Engineer: The target is zebrafish 8-oxo-dGDP phosphatase NUDT18: MDSQSSILEENLEKILRGEGLEFDSVAEQVDPVTLRKNVCYIVGAVIFNSKEEVLMVQEAKRECYGRWYLPAGRMEECESILEALQREVREEAGIDCQPITLLLVQEQGPRWVRFIFLAEETGGSLKTTAEADDESLQAHWWDRKSPLPLRAHDILSLIDAGLKYRRNPWFPVTQPVDFPCHVVCQRLFLTFISSRADADDRLWLLMSNNNTSHHPRLPIVVSFRTYISKAVSKLIEDCMPSSYISVHIRGILGVQHNGRIPGKTDGICFNTLVLLENTEEGAEIGSPPSLETDCYRWQEVTNQGLKAKIIERIKDGSVLPFQSL

The starting nanobody, numbered sequentially along its chain, is: QVQLQESGGGLVQAGGSLRLSCTTSGFTFSYYAMSWFRQAPGEEREFVGAISGSGGRTDYADSVKGRFTISRDNAKNTFYLQMNSLKTEDTAVYYCAKDIFGYSYPLTEEYFDYWGQGTQVTVSS

Co-folded model of the target and the binder:
Amino acid sequence: MDSQSSILEENLEKILRGEGLEFDSVAEQVDPVTLRKNVCYIVGAVIFNSKEEVLMVQEAKRECYGRWYLPAGRMEECESILEALQREVREEAGIDCQPITLLLVQEQGPRWVRFIFLAEETGGSLKTTAEADDESLQAHWWDRKSPLPLRAHDILSLIDAGLKYRRNPWFPVTQPVDFPCHVVCQRLFLTFISSRADADDRLWLLMSNNNTSHHPRLPIVVSFRTYISKAVSKLIEDCMPSSYISVHIRGILGVQHNGRIPGKTDGICFNTLVLLENTEEGAEIGSPPSLETDCYRWQEVTNQGLKAKIIERIKDGSVLPFQSL
Amino acid sequence: QVQLQESGGGLVQAGGSLRLSCTTSGFTFSYYAMSWFRQAPGEEREFVGAISGSGGRTDYADSVKGRFTISRDNAKNTFYLQMNSLKTEDTAVYYCAKDIFGYSYPLTEEYFDYWGQGTQVTVSS
């Protein structure tokens, strides 16, 4: 077995499990992002009790005074995403929690990202009206049926997703992992599948042609001006004759963030699963698209176990959802 | 081009059974979750159930759980809705839909890029 192939396969397995890899430098000079200056990260929690009632907080802010919402708020400097979640739940609801998994990542370009978690209560006591402050008026367990004046109805689908994940998870536990990153970017698990009716599928991954490493690496795309999801399309347009190729962002395999050094480690790396499909009618699919650059190459996945895992993730849709708002 | 075509609708008495089919073309069927929705007259379209690309994961609306079963045959590019113990409130136009992202759990209608034209199911008392 080639030692470089074994290292690559081990790294691919880590990413599939939601673990991280050390973040390599991006190829171009890109200024670091800075939390609360040019990026804003939001955390929100879905927490159920033993009766499957959901934790809700009553808003204290003038604009939505007395309305109810999930525990949620902005990340602050020098904290991890998980620390921000635990802080917000404690401040707004009086509850200690243990995050279980991300349920959804939402984005409005590189400057605004929201992380929704399924979490479990581990301690604390519900905030009462006697403890009302600027963070919230009180917290209650909601049966999801009784009338409750909501701040906004966007949370209803999130609560439902949390309930159903708890009963029958459809993707592996995925939590942010502690790796520094200076930009908002995606590491691409970018797949092309060649399918034939009477043969096994063949699977290809797009790899970087970077000679600074003794093993192949997955491409990284940085988000500058558009929705984070659009950066993938830009790479495709730059690298391939793209008029006959559909780009499908399937979801996220993992999230890397550290946050410890303001203005230097405030970035996020999403490990993103992407599927390319040939849209040309009637064409037989044999090989991945030609590349119009030498910055990348196609690598066939020949390890049958690894190929099966990747194709199963695609077929089962077993990825963390990623939504552009 | 992506096409979805429902069939199998009709008139059935309460307590009866009916099986809907959705035949697909124009995409690699096994890589996408598929869903059934329904719309009664004067109401918004509502989720009925979903099935993963492999067929290994299913999900159902509470109103149909235990009565309806979704399955798929990836060799025939077709998926099905078996409806048992039908009630008059199941009367609706039933639509099949393709998930944009391949998720086995659809969050809202906005996660579906292609829809069939619908098939009428009428449950009489």

Analyst: All structures and binding effects here are computed estimates, untested by experiment.

Engineer: What do the binder edits D59->Y and P106->G do to the interaction?

Analyst: They are predicted to loosen it, so the starting design remains the parent. In CDR2, D59 forms a salt bridge with target K164, while tyrosine only rests against it. Position 106 in CDR3 has no stable contact either way. Losing the charge pair may be the cost, though the edits aren't separated.

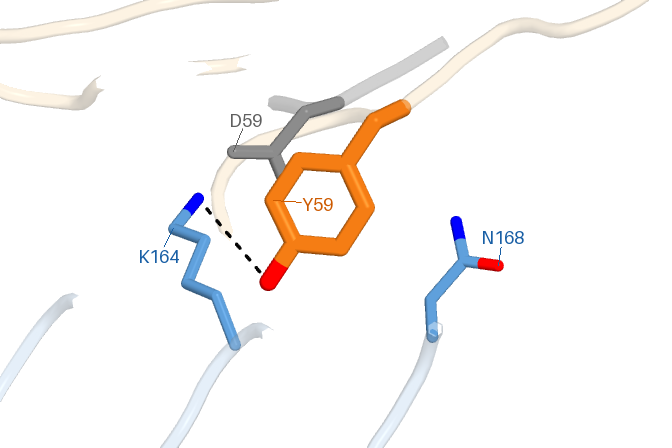
D59->Y is shown with the old side chain in gray, the new one in orange, and target K164 and N168 in blue. The close-ups each come from a single predicted structure, whose polar contacts are dashed; the description keeps to bonds found in a majority of the models.

Engineer: What's the outcome of T28->K, S30->K, G56->R and P106->G?

Analyst: A predicted improvement, and this mutant becomes the parent. In CDR1, K28 trades threonine's hydrogen bond to target E277 for one to the target's I193 backbone. K30 pairs with target D201, despite the like charge of K315 nearby. In CDR2, R56 reaches target E312 and D316, where glycine made no contact. Matching these acidic residues plausibly helps, but no single edit can take the credit.

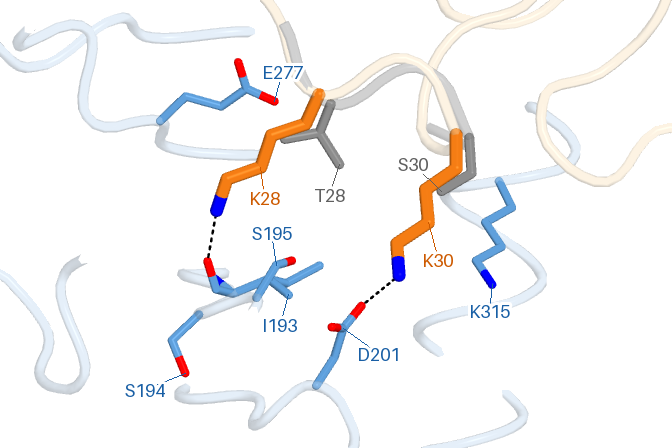
T28->K and S30->K are shown with target I193, D201, E277 and K315.

Engineer: Is Y31->N harmful or helpful?

Analyst: Very harmful in the prediction, so Y31 stays. This CDR1 tyrosine lies against target I193, I314 and K315 and hydrogen-bonds to D201, while its backbone bonds to target R250. The mutant can't be placed reliably on the target. Asparagine is probably too short and polar to replace the ring.

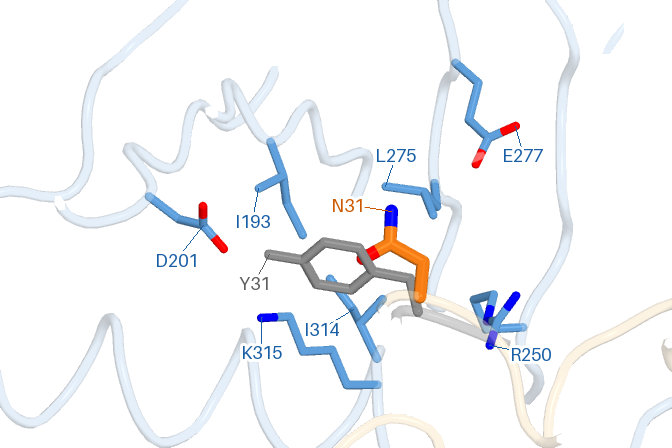
Y31->N is shown among target I193, D201, R250, I314 and K315.

Engineer: Does D59->Y alone make the binder stick better?

Analyst: No, predicted binding is worse, and the parent stands. The salt bridge to target K164 again gives way to simple packing. Despite some gains elsewhere, binder Y103 and Y111 also lose their packing with target W170 and Q323. The acid seems useful in this parent.

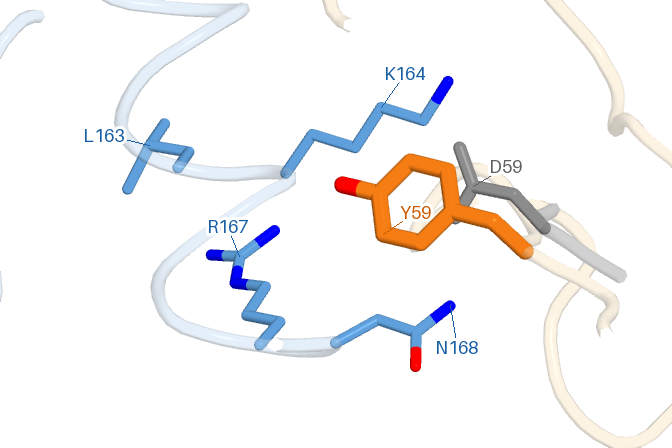
D59->Y is shown beside target K164, R167 and N168.

Engineer: Should I expect K98->R to leave binding intact or change it?

Analyst: Expect a change for the better, and R98 is carried forward. The CDR3 lysine has no lasting target contact, whereas arginine forms a salt bridge with target E277. Both are positive, so arginine's longer reach and broader charged group probably make the difference.

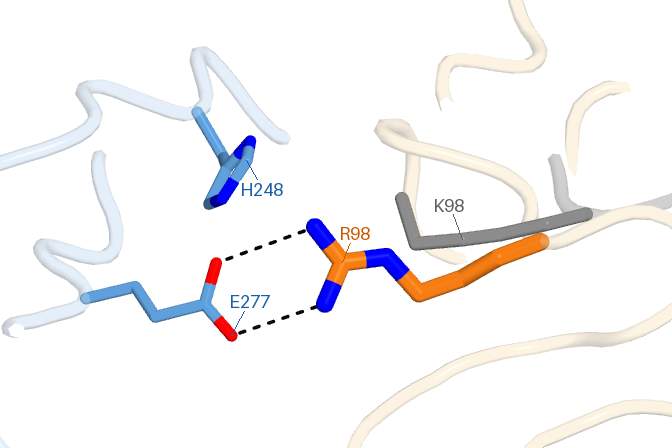
K98->R is shown with target H248 and E277.

Engineer: What do K30->S, R98->K and L107->E do together?

Analyst: Nothing notable; the modelled interaction holds, and the parent is kept. The salt bridges to target D201 and E277 disappear. Meanwhile, CDR3 position 107 goes from touching target A161 to pairing with K164 and R167. The new charge pairs may offset the lost ones.

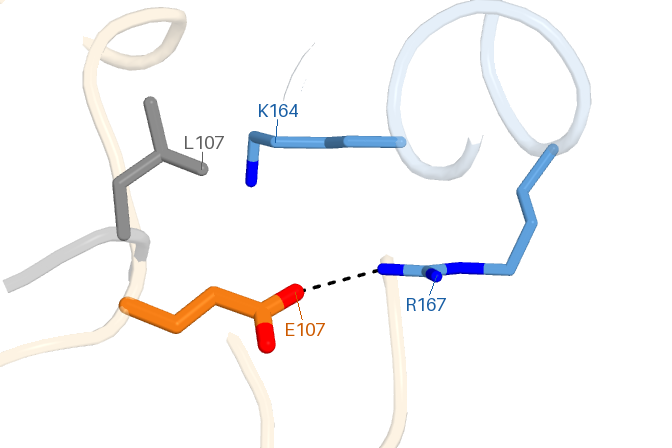
L107->E is shown near target K164 and R167, with the old binder laid onto the new pose.

Engineer: What's the outcome of D59->Y now that the parent carries R98?

Analyst: No meaningful shift is predicted, so D59 stays. Tyrosine still leans on target K164 but gives up salt bridges to K164 and R167. New contacts, such as binder Y31 with target I311, may compensate. The aspartate's value seems to depend on the rest of the binder.

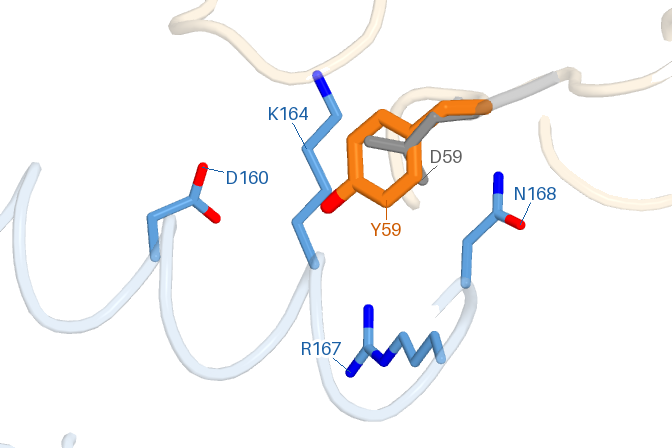
D59->Y is shown with target D160, K164, R167 and N168.

Engineer: Does F101->W help or harm the complex?

Analyst: Neither; it is computed to be roughly neutral and isn't adopted. In CDR3, phenylalanine sits against target I249, R250 and F322, while tryptophan sits against I249 and P321. The larger ring appears to exchange one patch of contact for another.

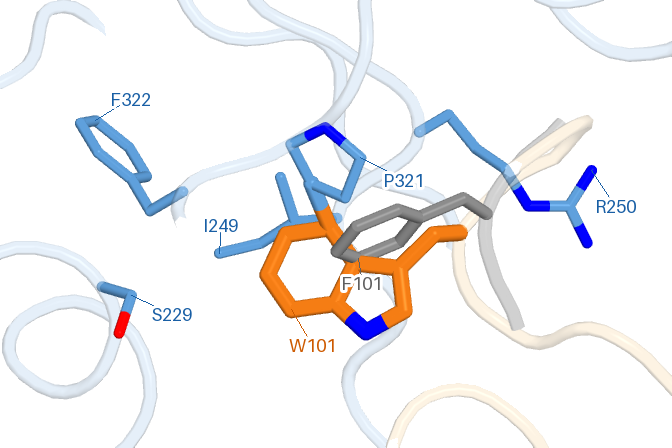
F101->W is shown with target I249, R250, P321 and F322.

Engineer: Do K30->S, F101->W and Y105->W make it stick better?

Analyst: Yes, predicted binding improves, making this the new parent. S30 gives up the salt bridge to target D201 and hydrogen-bonds to target K315. W101 lies against target P321 and F322, and CDR3 position 105 shifts from target K164 and W170 to A161 and P321. Two broad rings may suit this largely nonpolar surface, but F101->W was neutral alone, and the other edits aren't isolated.

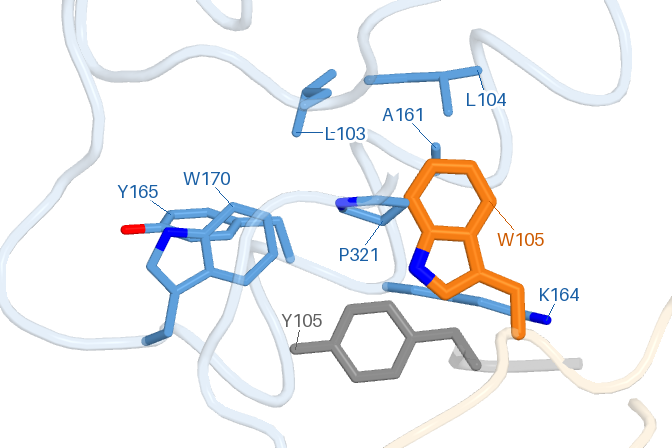
Y105->W is shown with target A161, K164, W170 and P321.

Engineer: Should A33->S with K65->E change binding?

Analyst: They are expected to leave it intact, and the parent stays. In CDR1, S33 only grazes target K315, where alanine had no steady contact. The framework edit removes a positive charge near target R167, but E65 finds no partner. Any relief may be offset by binder S30 losing its hold on target K315.

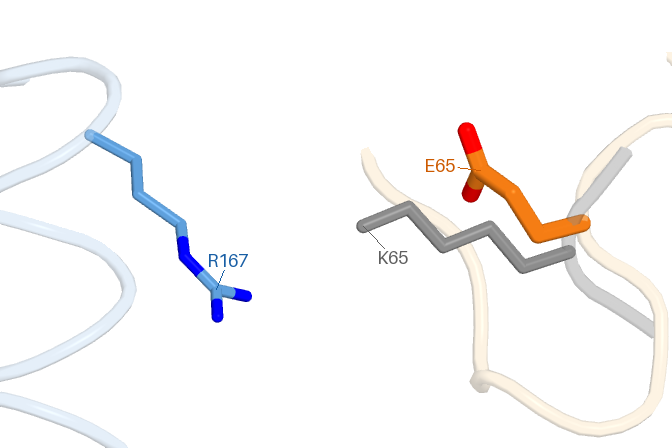
K65->E is shown with target R167.

Engineer: What do R98->T, G102->E and L107->Q do to the interaction?

Analyst: They loosen it greatly in the model, so none is kept. T98 loses the salt bridge to target E277. G102, which lay lightly against target R250 and G317, becomes a glutamate against P321, and Q107 just brushes target K164. The whole binder shifts. The lost bridge and a charged side chain in place of a compact CDR3 glycine are both plausible causes.

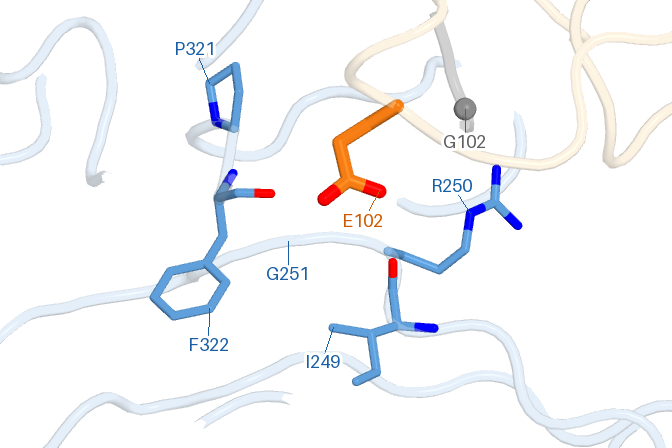
G102->E is shown near target R250, P321 and F322, with the old binder laid onto the new pose.

Engineer: What's the outcome of A33->S by itself?

Analyst: A slight predicted improvement, enough to make it the parent. Serine adds only a glancing contact with target R250. However, the backbones of binder W101 and G102 gain hydrogen bonds to that arginine, and W101 also bonds to the target's F322 backbone. The benefit may be indirect, through how CDR3 settles.

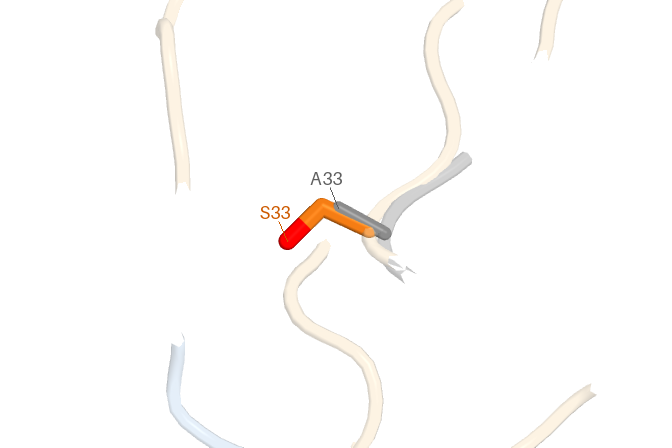
A33->S is shown with no target residue close enough to be drawn.

Engineer: Are K28->Q, K65->E and W105->F harmful or helpful?

Analyst: Slightly harmful by prediction, so they are dropped. Q28 stays against target I193 and adds hydrogen bonds to its backbone and to target S195. Position 65 remains out of contact. W105 spans target A161, K164, W170 and P321 in this parent, but phenylalanine keeps only W170. That shrinkage, with lost CDR3 backbone bonds to target R250, may outweigh the gains.

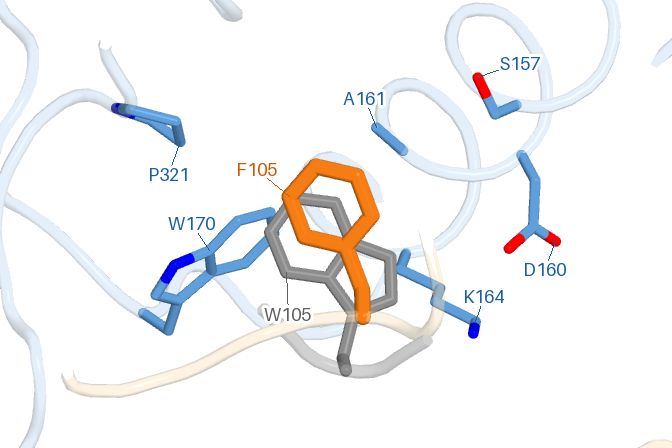
W105->F is shown with target A161, K164, W170 and P321.

Engineer: Does R56->N make the binder stick better?

Analyst: No, predicted binding stays roughly where it was, and R56 remains. Arginine's salt bridges to target E312 and D316 give way to a faint touch on D316. Binder Q1 and R57 gain hydrogen bonds elsewhere, but the contacts don't clearly explain why the loss costs so little.

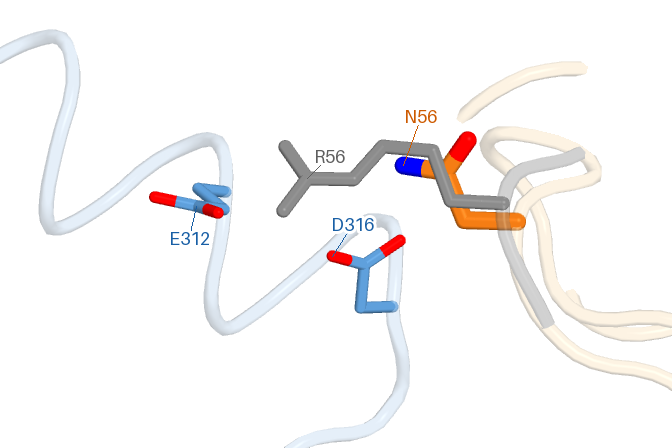
R56->N is shown with target E312 and D316.

Engineer: Should I expect K65->E, W105->Y and G106->D to change binding?

Analyst: Expect a change for the worse, leaving the parent in place. Y105 keeps much of tryptophan's packing, swapping target K164 for L104, and bonds to the target's L103 backbone. D106 now skims target Q323, and position 65 still has no partner. Binder I100 and W101 lose backbone bonds to target R250, so a disturbed CDR3 may be responsible.

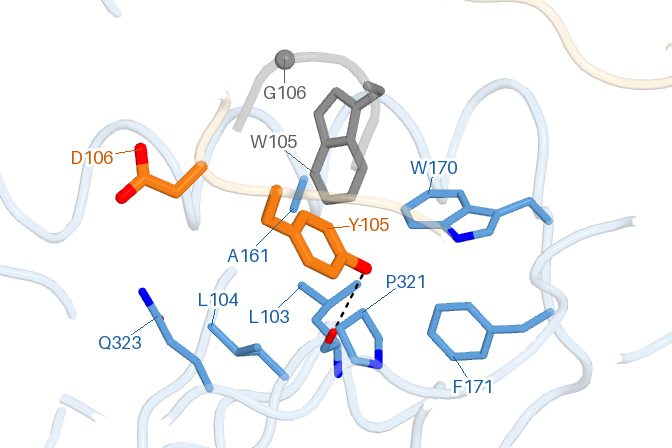
W105->Y and G106->D are shown near target L103, L104, W170 and Q323, with the old binder laid onto the new pose.

Engineer: What does Y32->N do to the interaction?

Analyst: It loosens the modelled interaction, so Y32 stays. This CDR1 tyrosine hydrogen-bonds to target H248 and rests against H248 and L275. Asparagine bonds to target R250 instead, which apparently can't make up for the ring's packing.

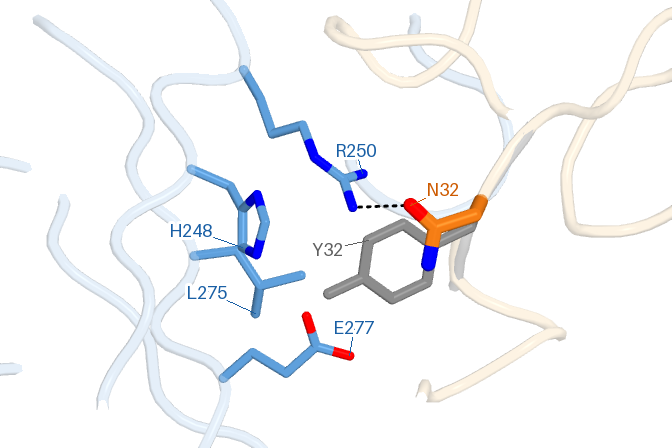
Y32->N is shown with target H248, R250, L275 and E277.

Engineer: What's the outcome of K28->T, K65->E and W105->F?

Analyst: A reduction in predicted binding, so the parent is retained. T28 leaves target I193 and scarcely reaches S195. F105 keeps target A161, W170 and P321 but loses K164, and position 65 stays unengaged. Binder Y32 also loses its bond to target H248. Thinner contact in both loops is a likely cause, though the blame can't be divided.

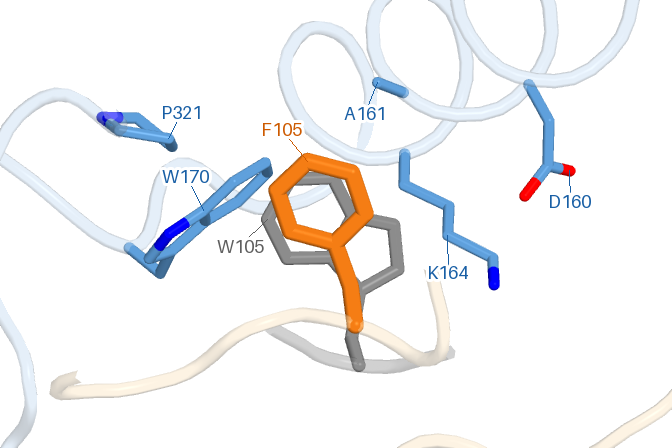
W105->F is shown with target D160, A161, K164, W170 and P321.

Engineer: Which design is best overall?

Analyst: The current parent, carrying T28->K, A33->S, G56->R, K98->R, F101->W, Y105->W and P106->G. It is predicted to bind far better than the start, with a confidently modelled interface.

Its sequence is: QVQLQESGGGLVQAGGSLRLSCTTSGFKFSYYSMSWFRQAPGEEREFVGAISGSGRRTDYADSVKGRFTISRDNAKNTFYLQMNSLKTEDTAVYYCARDIWGYSWGLTEEYFDYWGQGTQVTVSS

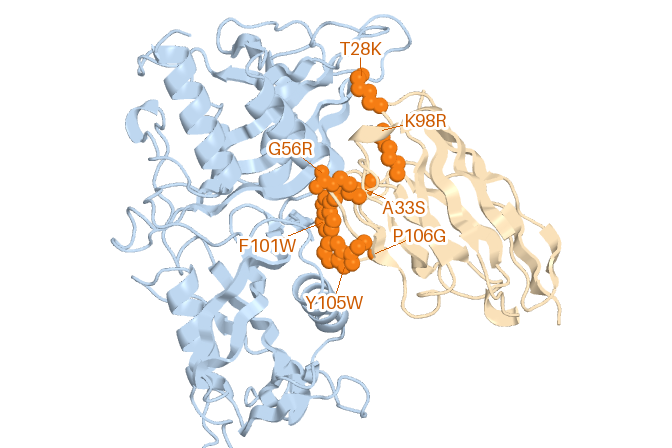
The final complex is shown with the target in pale blue, the binder in pale orange, and side chains that differ from the start as orange spheres.

Engineer: What does this target want from a binder?

Analyst: The predictions favor tyrosines in CDR1, with Y31 against target I193, I314 and K315, and Y32 against target H248 and L275. Serine at 33 adds a little. In CDR3, they favor arginine at 98 to reach target E277, and large aromatics at 101 and 105 over the target's W170, P321 and F322 surface, although the tryptophans gain only within a combined mutant. The binder's backbone from 100 to 102 hydrogen-bonds to target R250, and CDR2 holds target K315 and D316. Not every salt bridge matters equally: R56 can become asparagine with little predicted effect, and D59 matters in some parents only.

The predictions argue against asparagine at 31 or 32, and show no gain from tyrosine at 59. They also disfavor combinations that shrink W105, or that remove the charge at 98 while putting glutamate at 102.